# Mutating a nanobody against a nuclear transport factor 2 family protein

The target was a nuclear transport factor 2 family protein from Hymenobacter.

Target sequence: MRYSLLAGLGFALLSACTQTKKEDTAAAVDVHALNQQFIGAWNSRNTTQLDTLLADDVQYLQGESHFSGKSEVSDKWIRETVGTINDLKLSPVSSGNDAATAYEAGTFEVEVVPEDRTQPRGIGEGNFILLWKKNAKNAWKLSYAQLEGLPVRVK

Starting nanobody, numbered sequentially like the target: QVKLEESGGGLVQAGGSLRLSCAASERLKINQDMAWFRQAPGAEREFVAVISWTGRSTYYADSVKGRFTISRDNAKVTVYLQMNNLKREDTAVYFCAVWFTVFGERVEGTFLYWGQGTQVTVSS

In silico complex, binder last:
Amino acid sequence: MRYSLLAGLGFALLSACTQTKKEDTAAAVDVHALNQQFIGAWNSRNTTQLDTLLADDVQYLQGESHFSGKSEVSDKWIRETVGTINDLKLSPVSSGNDAATAYEAGTFEVEVVPEDRTQPRGIGEGNFILLWKKNAKNAWKLSYAQLEGLPVRVK
Amino acid sequence: QVKLEESGGGLVQAGGSLRLSCAASERLKINQDMAWFRQAPGAEREFVAVISWTGRSTYYADSVKGRFTISRDNAKVTVYLQMNNLKREDTAVYFCAVWFTVFGERVEGTFLYWGQGTQVTVSS
Repeated sequence: MRYSLLAGLGFALLSACTQTKKEDTAAAVDVHALNQQFIGAWNSRNTTQLDTLLADDVQYLQGESHFSGKSEVSDKWIRETVGTINDLKLSPVSSGNDAATAYEAGTFEVEVVPEDRTQPRGIGEGNFILLWKKNAKNAWKLSYAQLEGLPVRVK
Repeated sequence: QVKLEESGGGLVQAGGSLRLSCAASERLKINQDMAWFRQAPGAEREFVAVISWTGRSTYYADSVKGRFTISRDNAKVTVYLQMNNLKREDTAVYFCAVWFTVFGERVEGTFLYWGQGTQVTVSS
């Protein structure tokens, strides 16, 4: 600031460039790492950690079902689903991000676990999109999720 | 593990009606559609009707369409099969089933969990 008023406009331009670089470097996010954190919590059935990753206003779509808000998504999707599958794996096809949003979309595979343990396990496949938004506290939260299955193969 | 108990079967004259009920031991979850199947003597078990977990989608075998209606209660504990204009070919043991889904897709084969069945006999 020593040059701002006495040295003319030169110091102000340098300050503007500095501010711009700080904003640009803060914009990068690794959406694959975000999804791996979510998938890791899912596969360990860590519903407490999954809850912390949800945005307050998260939306979930699956066929006819639409759940809105952290409580409904946690209760009706996550807690009712995590125990029925193992080894959820994402294979990304598309991803992108800016300073405030990030998404990853592609295919998924799971092992399907029947409640009757005498029955063989299945392989579930389908398509996904996970969209993350940065909240007012600069934390990335899952804002939108959609998983749609394909016909399940029995192992 | 959910347990299923069918009721409402019996002897009925052709053209008559019956209402089957299936009570689940606990509330159905998002991955659990409900279905009715039936098995006539000497035949393979065949699909009759299915209702989605939300209750918004139903599907019927062609042989019962327009005569049978599947429904469920809001608590997702009981599923019903209203059978109208019954025919002799409707005679069978009727089975309630939980049809497991994975992200909205029904799992074929071994991923149906069955009740014990209830006999429906249609006489002339």

All structures and changes in binding described here came from computation, not measurement.

Mutant 1. S57K/F100K was made in the starting nanobody, the first parent (the best design so far). S57 in CDR2 had hydrogen-bonded to target E64, and F100 in CDR3 had grazed target E115. Predicted affinity fell sharply, and no reliable binding mode emerged. Although both lysines replaced residues near glutamates, opposite charge was evidently not enough. Either mutation could have been responsible.

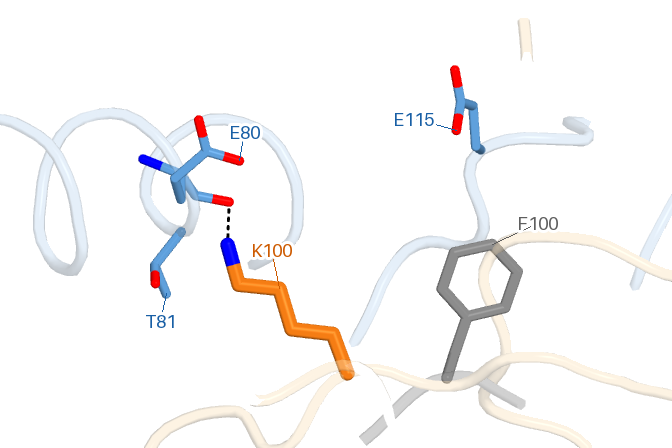
F100K near target E80, T81 and E115, with the old side chain gray, the new one orange and target residues blue. Throughout, dashed lines are the polar contacts of just the one model drawn; the text follows the consensus of the predictions, so the two can differ.

Mutant 2. F100L/F103H changed two CDR3 phenylalanines. F100 had only brushed the target, whereas F103 had packed against target Q62, T81, I85, F108 and L147 and formed a backbone hydrogen bond with G149. The mutant was predicted to bind far worse and could not be placed with confidence. A polar histidine probably suited that largely hydrophobic pocket poorly, though F100L may have contributed.

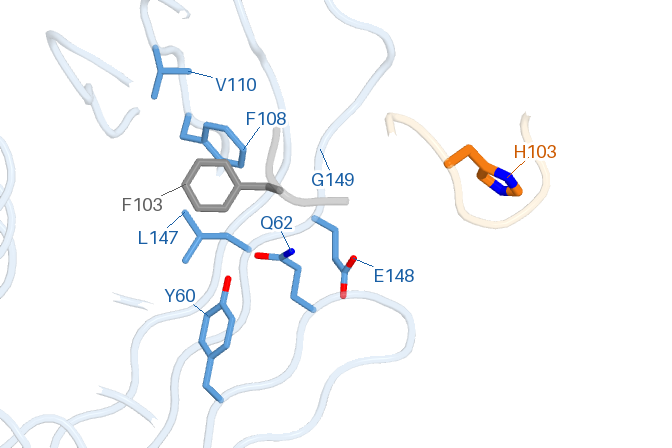
F103H overlaid on the parent's pose, near target Y60, Q62, F108, V110 and L147.

Mutant 3. G104E added a side chain to a CDR3 glycine that had lightly touched target Q62. It came out far behind in the prediction, with no dependable pose. Glycine takes little room and allows unusual backbone angles, and the loop may have needed either property to seat the neighboring F103.

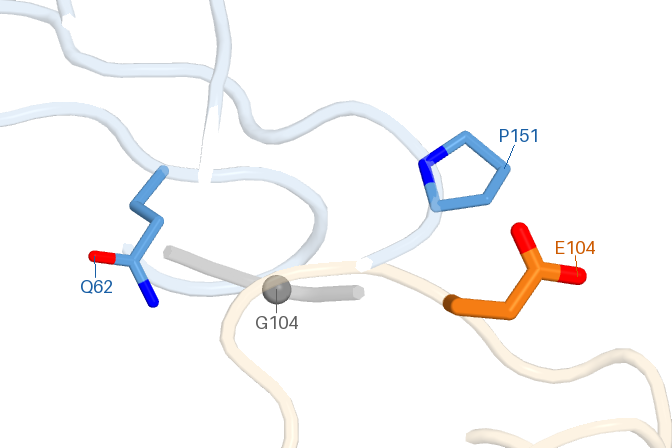
G104E overlaid on the parent's pose, near target Q62 and P151.

Mutant 4. S57N/G104D replaced the serine bonded to target E64 and the glycine beside target Q62. Predicted affinity dropped steeply, and the complex was too uncertain to interpret. This was consistent with a need for glycine at binder position 104, but S57N was not tested separately.

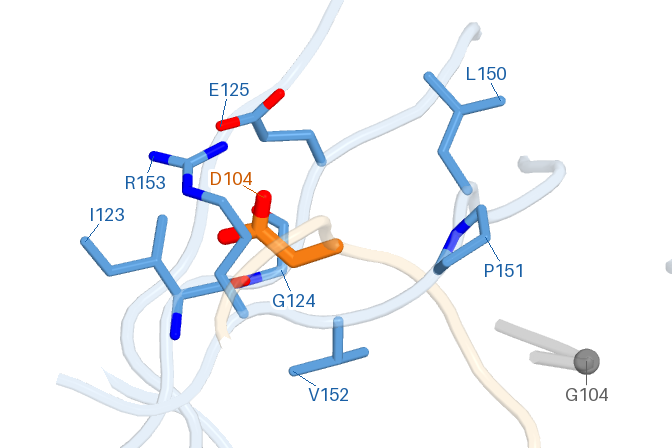
G104D overlaid on the parent's pose, near target L150, P151, V152 and R153.

Mutant 5. T54D/G104A altered the same glycine together with CDR2 T54, which had packed against and hydrogen-bonded to target E64. The pair was predicted to bind much worse, again without a credible pose. Aspartate may have repelled E64, or even alanine may have been too much at position 104.

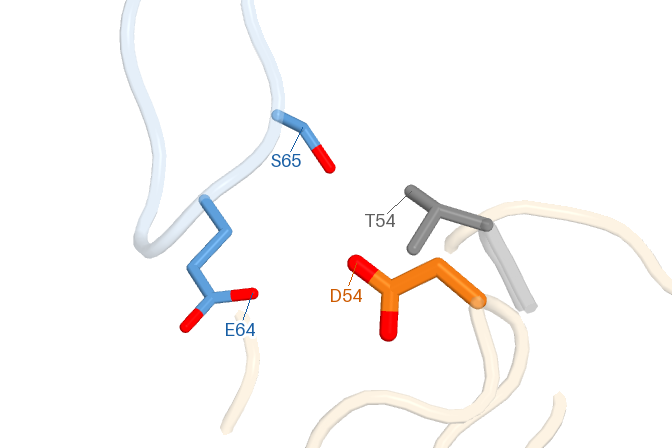
T54D near target E64 and S65.

Mutant 6. N31T/T54S combined a change to CDR1 N31, which had skimmed target E80 and T84, with another to T54, a partner of target E64. Predicted affinity fell. S54 kept the hydrogen bond but not the packing, and T31 just reached target F67. Elsewhere, binder I30, W53 and F100 gained contacts, but I30 left target F67, binder F111 left target V112, and F103 lost its backbone bond to target G149. These losses may have outweighed the gains, though neither mutation could be singled out.

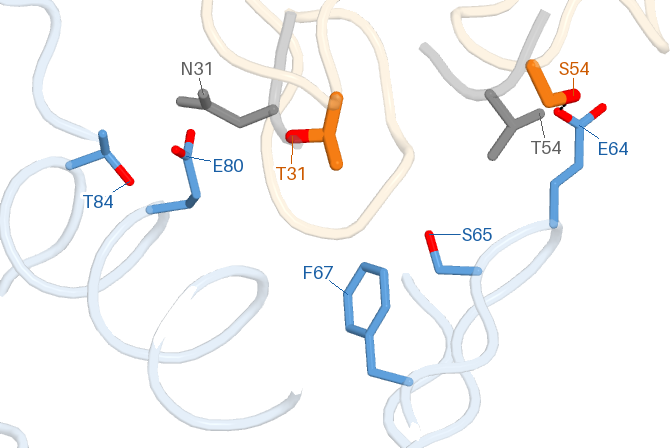
T54S and N31T near target E64, S65, F67, E80 and T84.

Mutant 7. I30F enlarged a CDR1 residue that had rested on target F67 and hydrogen-bonded through its backbone to target E80. The mutant was predicted to bind better and became the parent. F30 kept both interactions and also packed against target Q62, S65 and W77. The broad ring probably covered this partly aromatic surface more fully than isoleucine had.

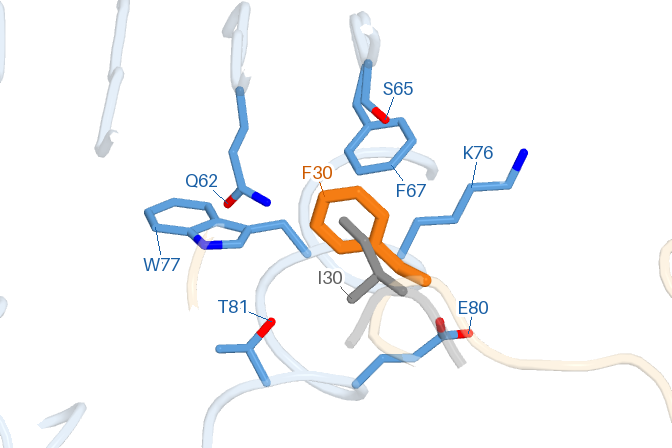
I30F among target Q62, S65, F67, W77 and E80.

Mutant 8. F111L/L112Y changed two CDR3 residues that had no persistent target contact in the new parent. It came out behind in the prediction. Y112 reached target P114 and Q119, and binder Y113 gained a hydrogen bond to target E115, while L111 stayed clear of the target. These added contacts did not explain the decline. One possibility was that F111 had helped to shape the loop.

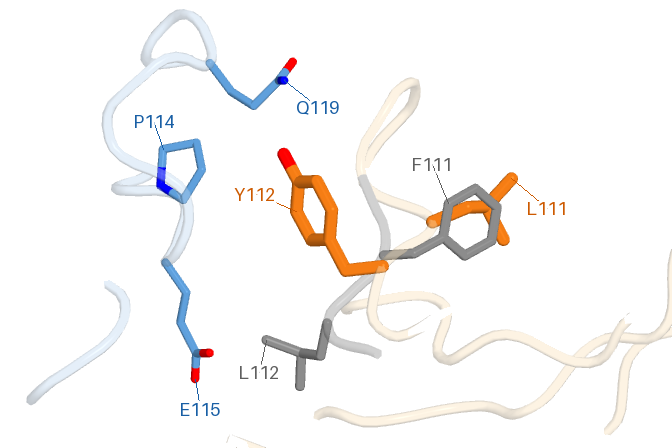
F111L and L112Y near target P114, E115 and Q119.

Mutant 9. F30L/R56Y replaced the ring lying on target Q62, S65, F67 and W77, along with CDR2 R56, which had packed on target E64 and hydrogen-bonded to its backbone. The mutant was predicted to bind worse. L30 retained only the F67 contact and lost the backbone bond to target E80, and Y56 packed on E64 without hydrogen bonding. Binder F100 also shifted from target E115 to V112. The result fitted a preference for an aromatic ring at position 30, although R56Y could have shared the cost.

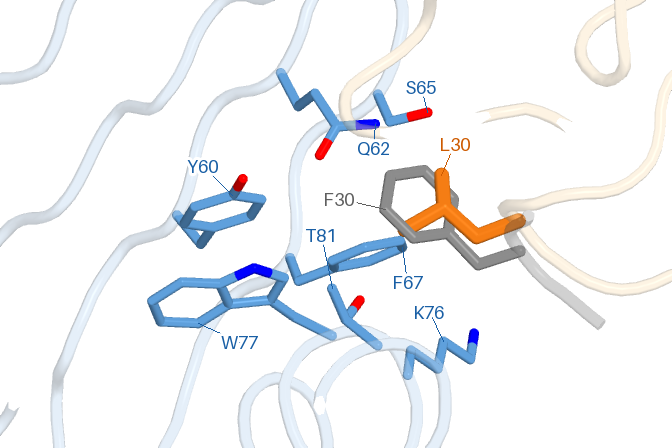
F30L among target Q62, S65, F67 and W77.

Mutant 10. T110V/L112Y changed binder T110, which had grazed target P114, and binder L112, which had made no lasting contact. Predicted affinity rose, and both mutations were carried forward. Binder V110 packed on target P114 and Q119, and Y112 on target E115. Binder F100 moved from target E115 to V112, while F103 added a contact with the target's own V110. Exchanging threonine's hydroxyl for a methyl plausibly suited the nonpolar proline ring. Since L112Y had also appeared in mutant 8, its value may have depended on its neighbors, and neither mutation was tested alone.

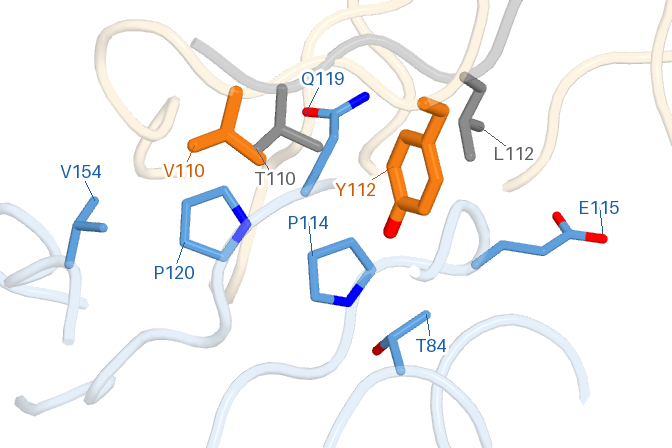
T110V and L112Y near target P114, E115 and Q119.

Mutant 11. S52H put a ring in place of a small CDR2 residue that had hydrogen-bonded to target E64. The mutant came out behind its parent in the prediction. H52 preserved the bond and added packing on E64, but binder F103 lost contact with target V110. The extra bulk may have nudged the nanobody enough to loosen the fit of CDR3.

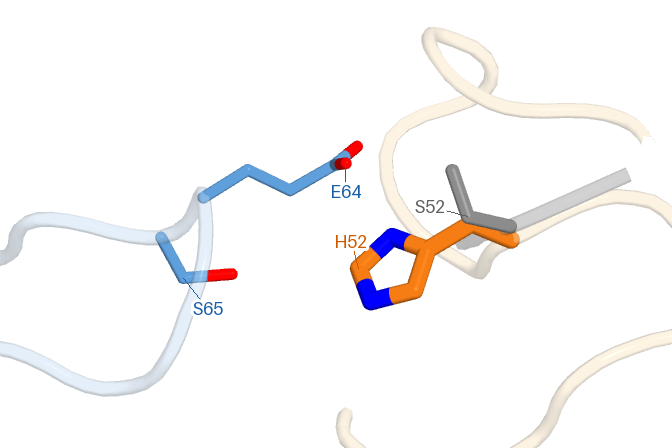
S52H near target E64 and S65.

Mutant 12. R56K exchanged the arginine that had lain against target E64 and bonded to its backbone. Predicted affinity was essentially unchanged, and the parent was retained. K56 made both of the same contacts, suggesting that either long, positively charged side chain could serve here.

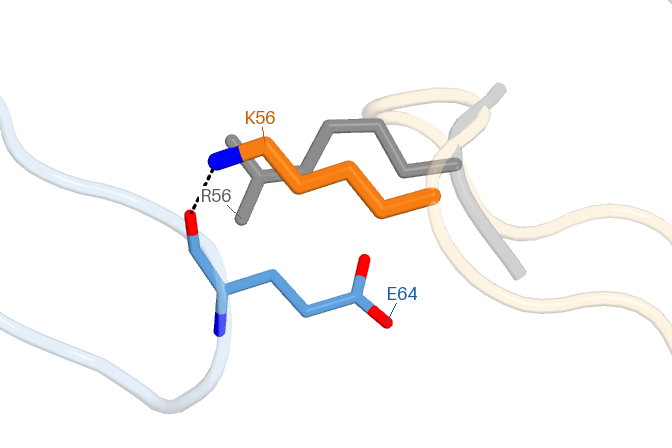
R56K beside target E64.

Mutant 13. F103K replaced the ring that had packed against target I85, F108, V110 and L147, at the position whose backbone bonded to target G149. The mutant was predicted to bind far worse, and no trustworthy pose was found. This single mutation showed the importance of F103 more directly than mutant 2. Like histidine, lysine was probably too polar for a hydrophobic pocket formed mostly by the target's strands.

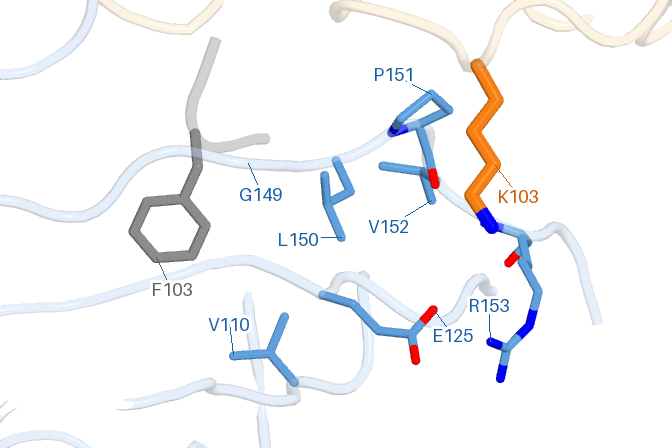
F103K overlaid on the parent's pose, near target V110, E125, G149 and L150.

Mutant 14. N31Y enlarged a CDR1 residue that, in this parent, had made only glancing contact with target T81. Predicted affinity fell a long way, and the binding mode became uncertain. So slight a contact did not account for the loss. Together with mutant 6, the result hinted that asparagine supported the shape of CDR1 next to F30.

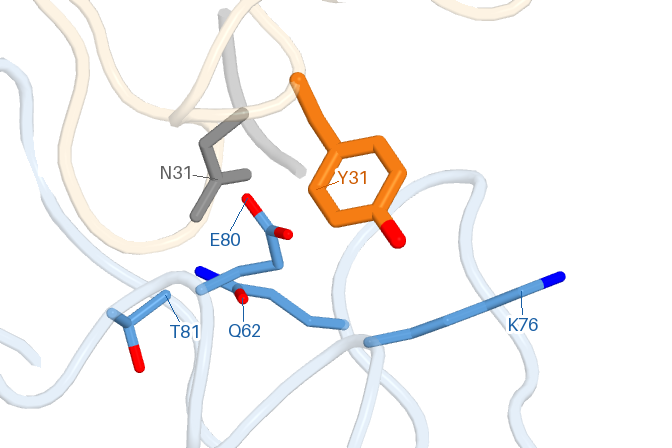
N31Y near target Q62, K76, E80 and T81.

Mutant 15. M34I/E105Q changed binder M34, which had no stable target contact, and CDR3 E105, which had packed along target G149, L150 and P151. The mutant came out ahead in the prediction, and both mutations were kept. Q105 retained the packing and added a hydrogen bond to the G149 backbone, while I34 remained away from the target. Binder Y112 gained packing on target P114 and a bond to the E115 backbone, whereas F30 lost contact with target K76 and W77. A neutral amide, able to donate a hydrogen bond, probably suited this site better than a carboxylate, but an indirect effect of M34I could not be excluded.

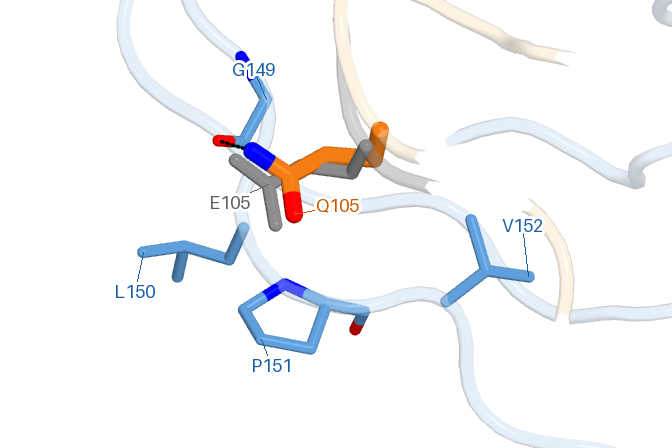
E105Q beside target G149, L150, P151 and V152.

The best design overall carried I30F/M34I/E105Q/T110V/L112Y. It had a confidently modelled interface and was predicted to bind far better than the starting nanobody.

Final sequence: QVKLEESGGGLVQAGGSLRLSCAASERLKFNQDIAWFRQAPGAEREFVAVISWTGRSTYYADSVKGRFTISRDNAKVTVYLQMNNLKREDTAVYFCAVWFTVFGQRVEGVFYYWGQGTQVTVSS

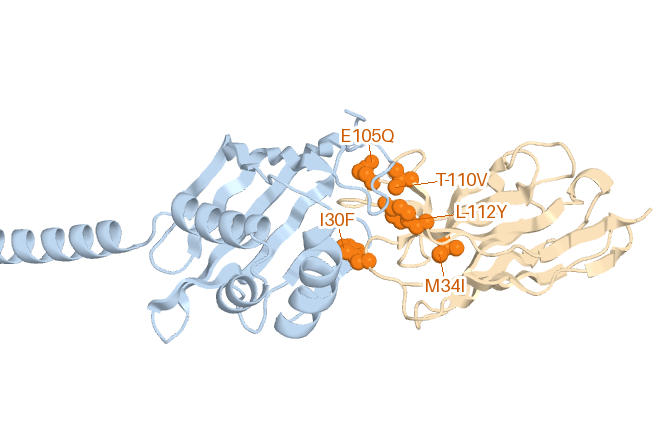
The final complex, with the target pale blue, the nanobody pale orange and side chains that differ from the start as orange spheres.

For this target, the predictions favored phenylalanine at two binder positions. F103 filled the pocket of target I85, F108, V110 and L147, with G104 beside it, and F30 covered target Q62, S65 and F67. Polar contacts centered on two target glutamates. E64 was held by small hydroxyl residues at binder positions 52, 54 and 57 and by arginine or lysine at 56, while E80 formed a salt bridge with binder R27 and a hydrogen bond with the F30 backbone. With less certainty, because they arrived in pairs, the predictions also favored glutamine at binder position 105 against target G149, and valine at 110 with tyrosine at 112 against the target loop from P114 to Q119.

The predictions disfavored polar or charged side chains at binder position 103, every tested replacement of G104, and bulky rings at 31 and 52. They also argued against treating a residue with few contacts as free to change, since G104 and N31 hardly touched the target and yet single mutations at each caused large predicted losses.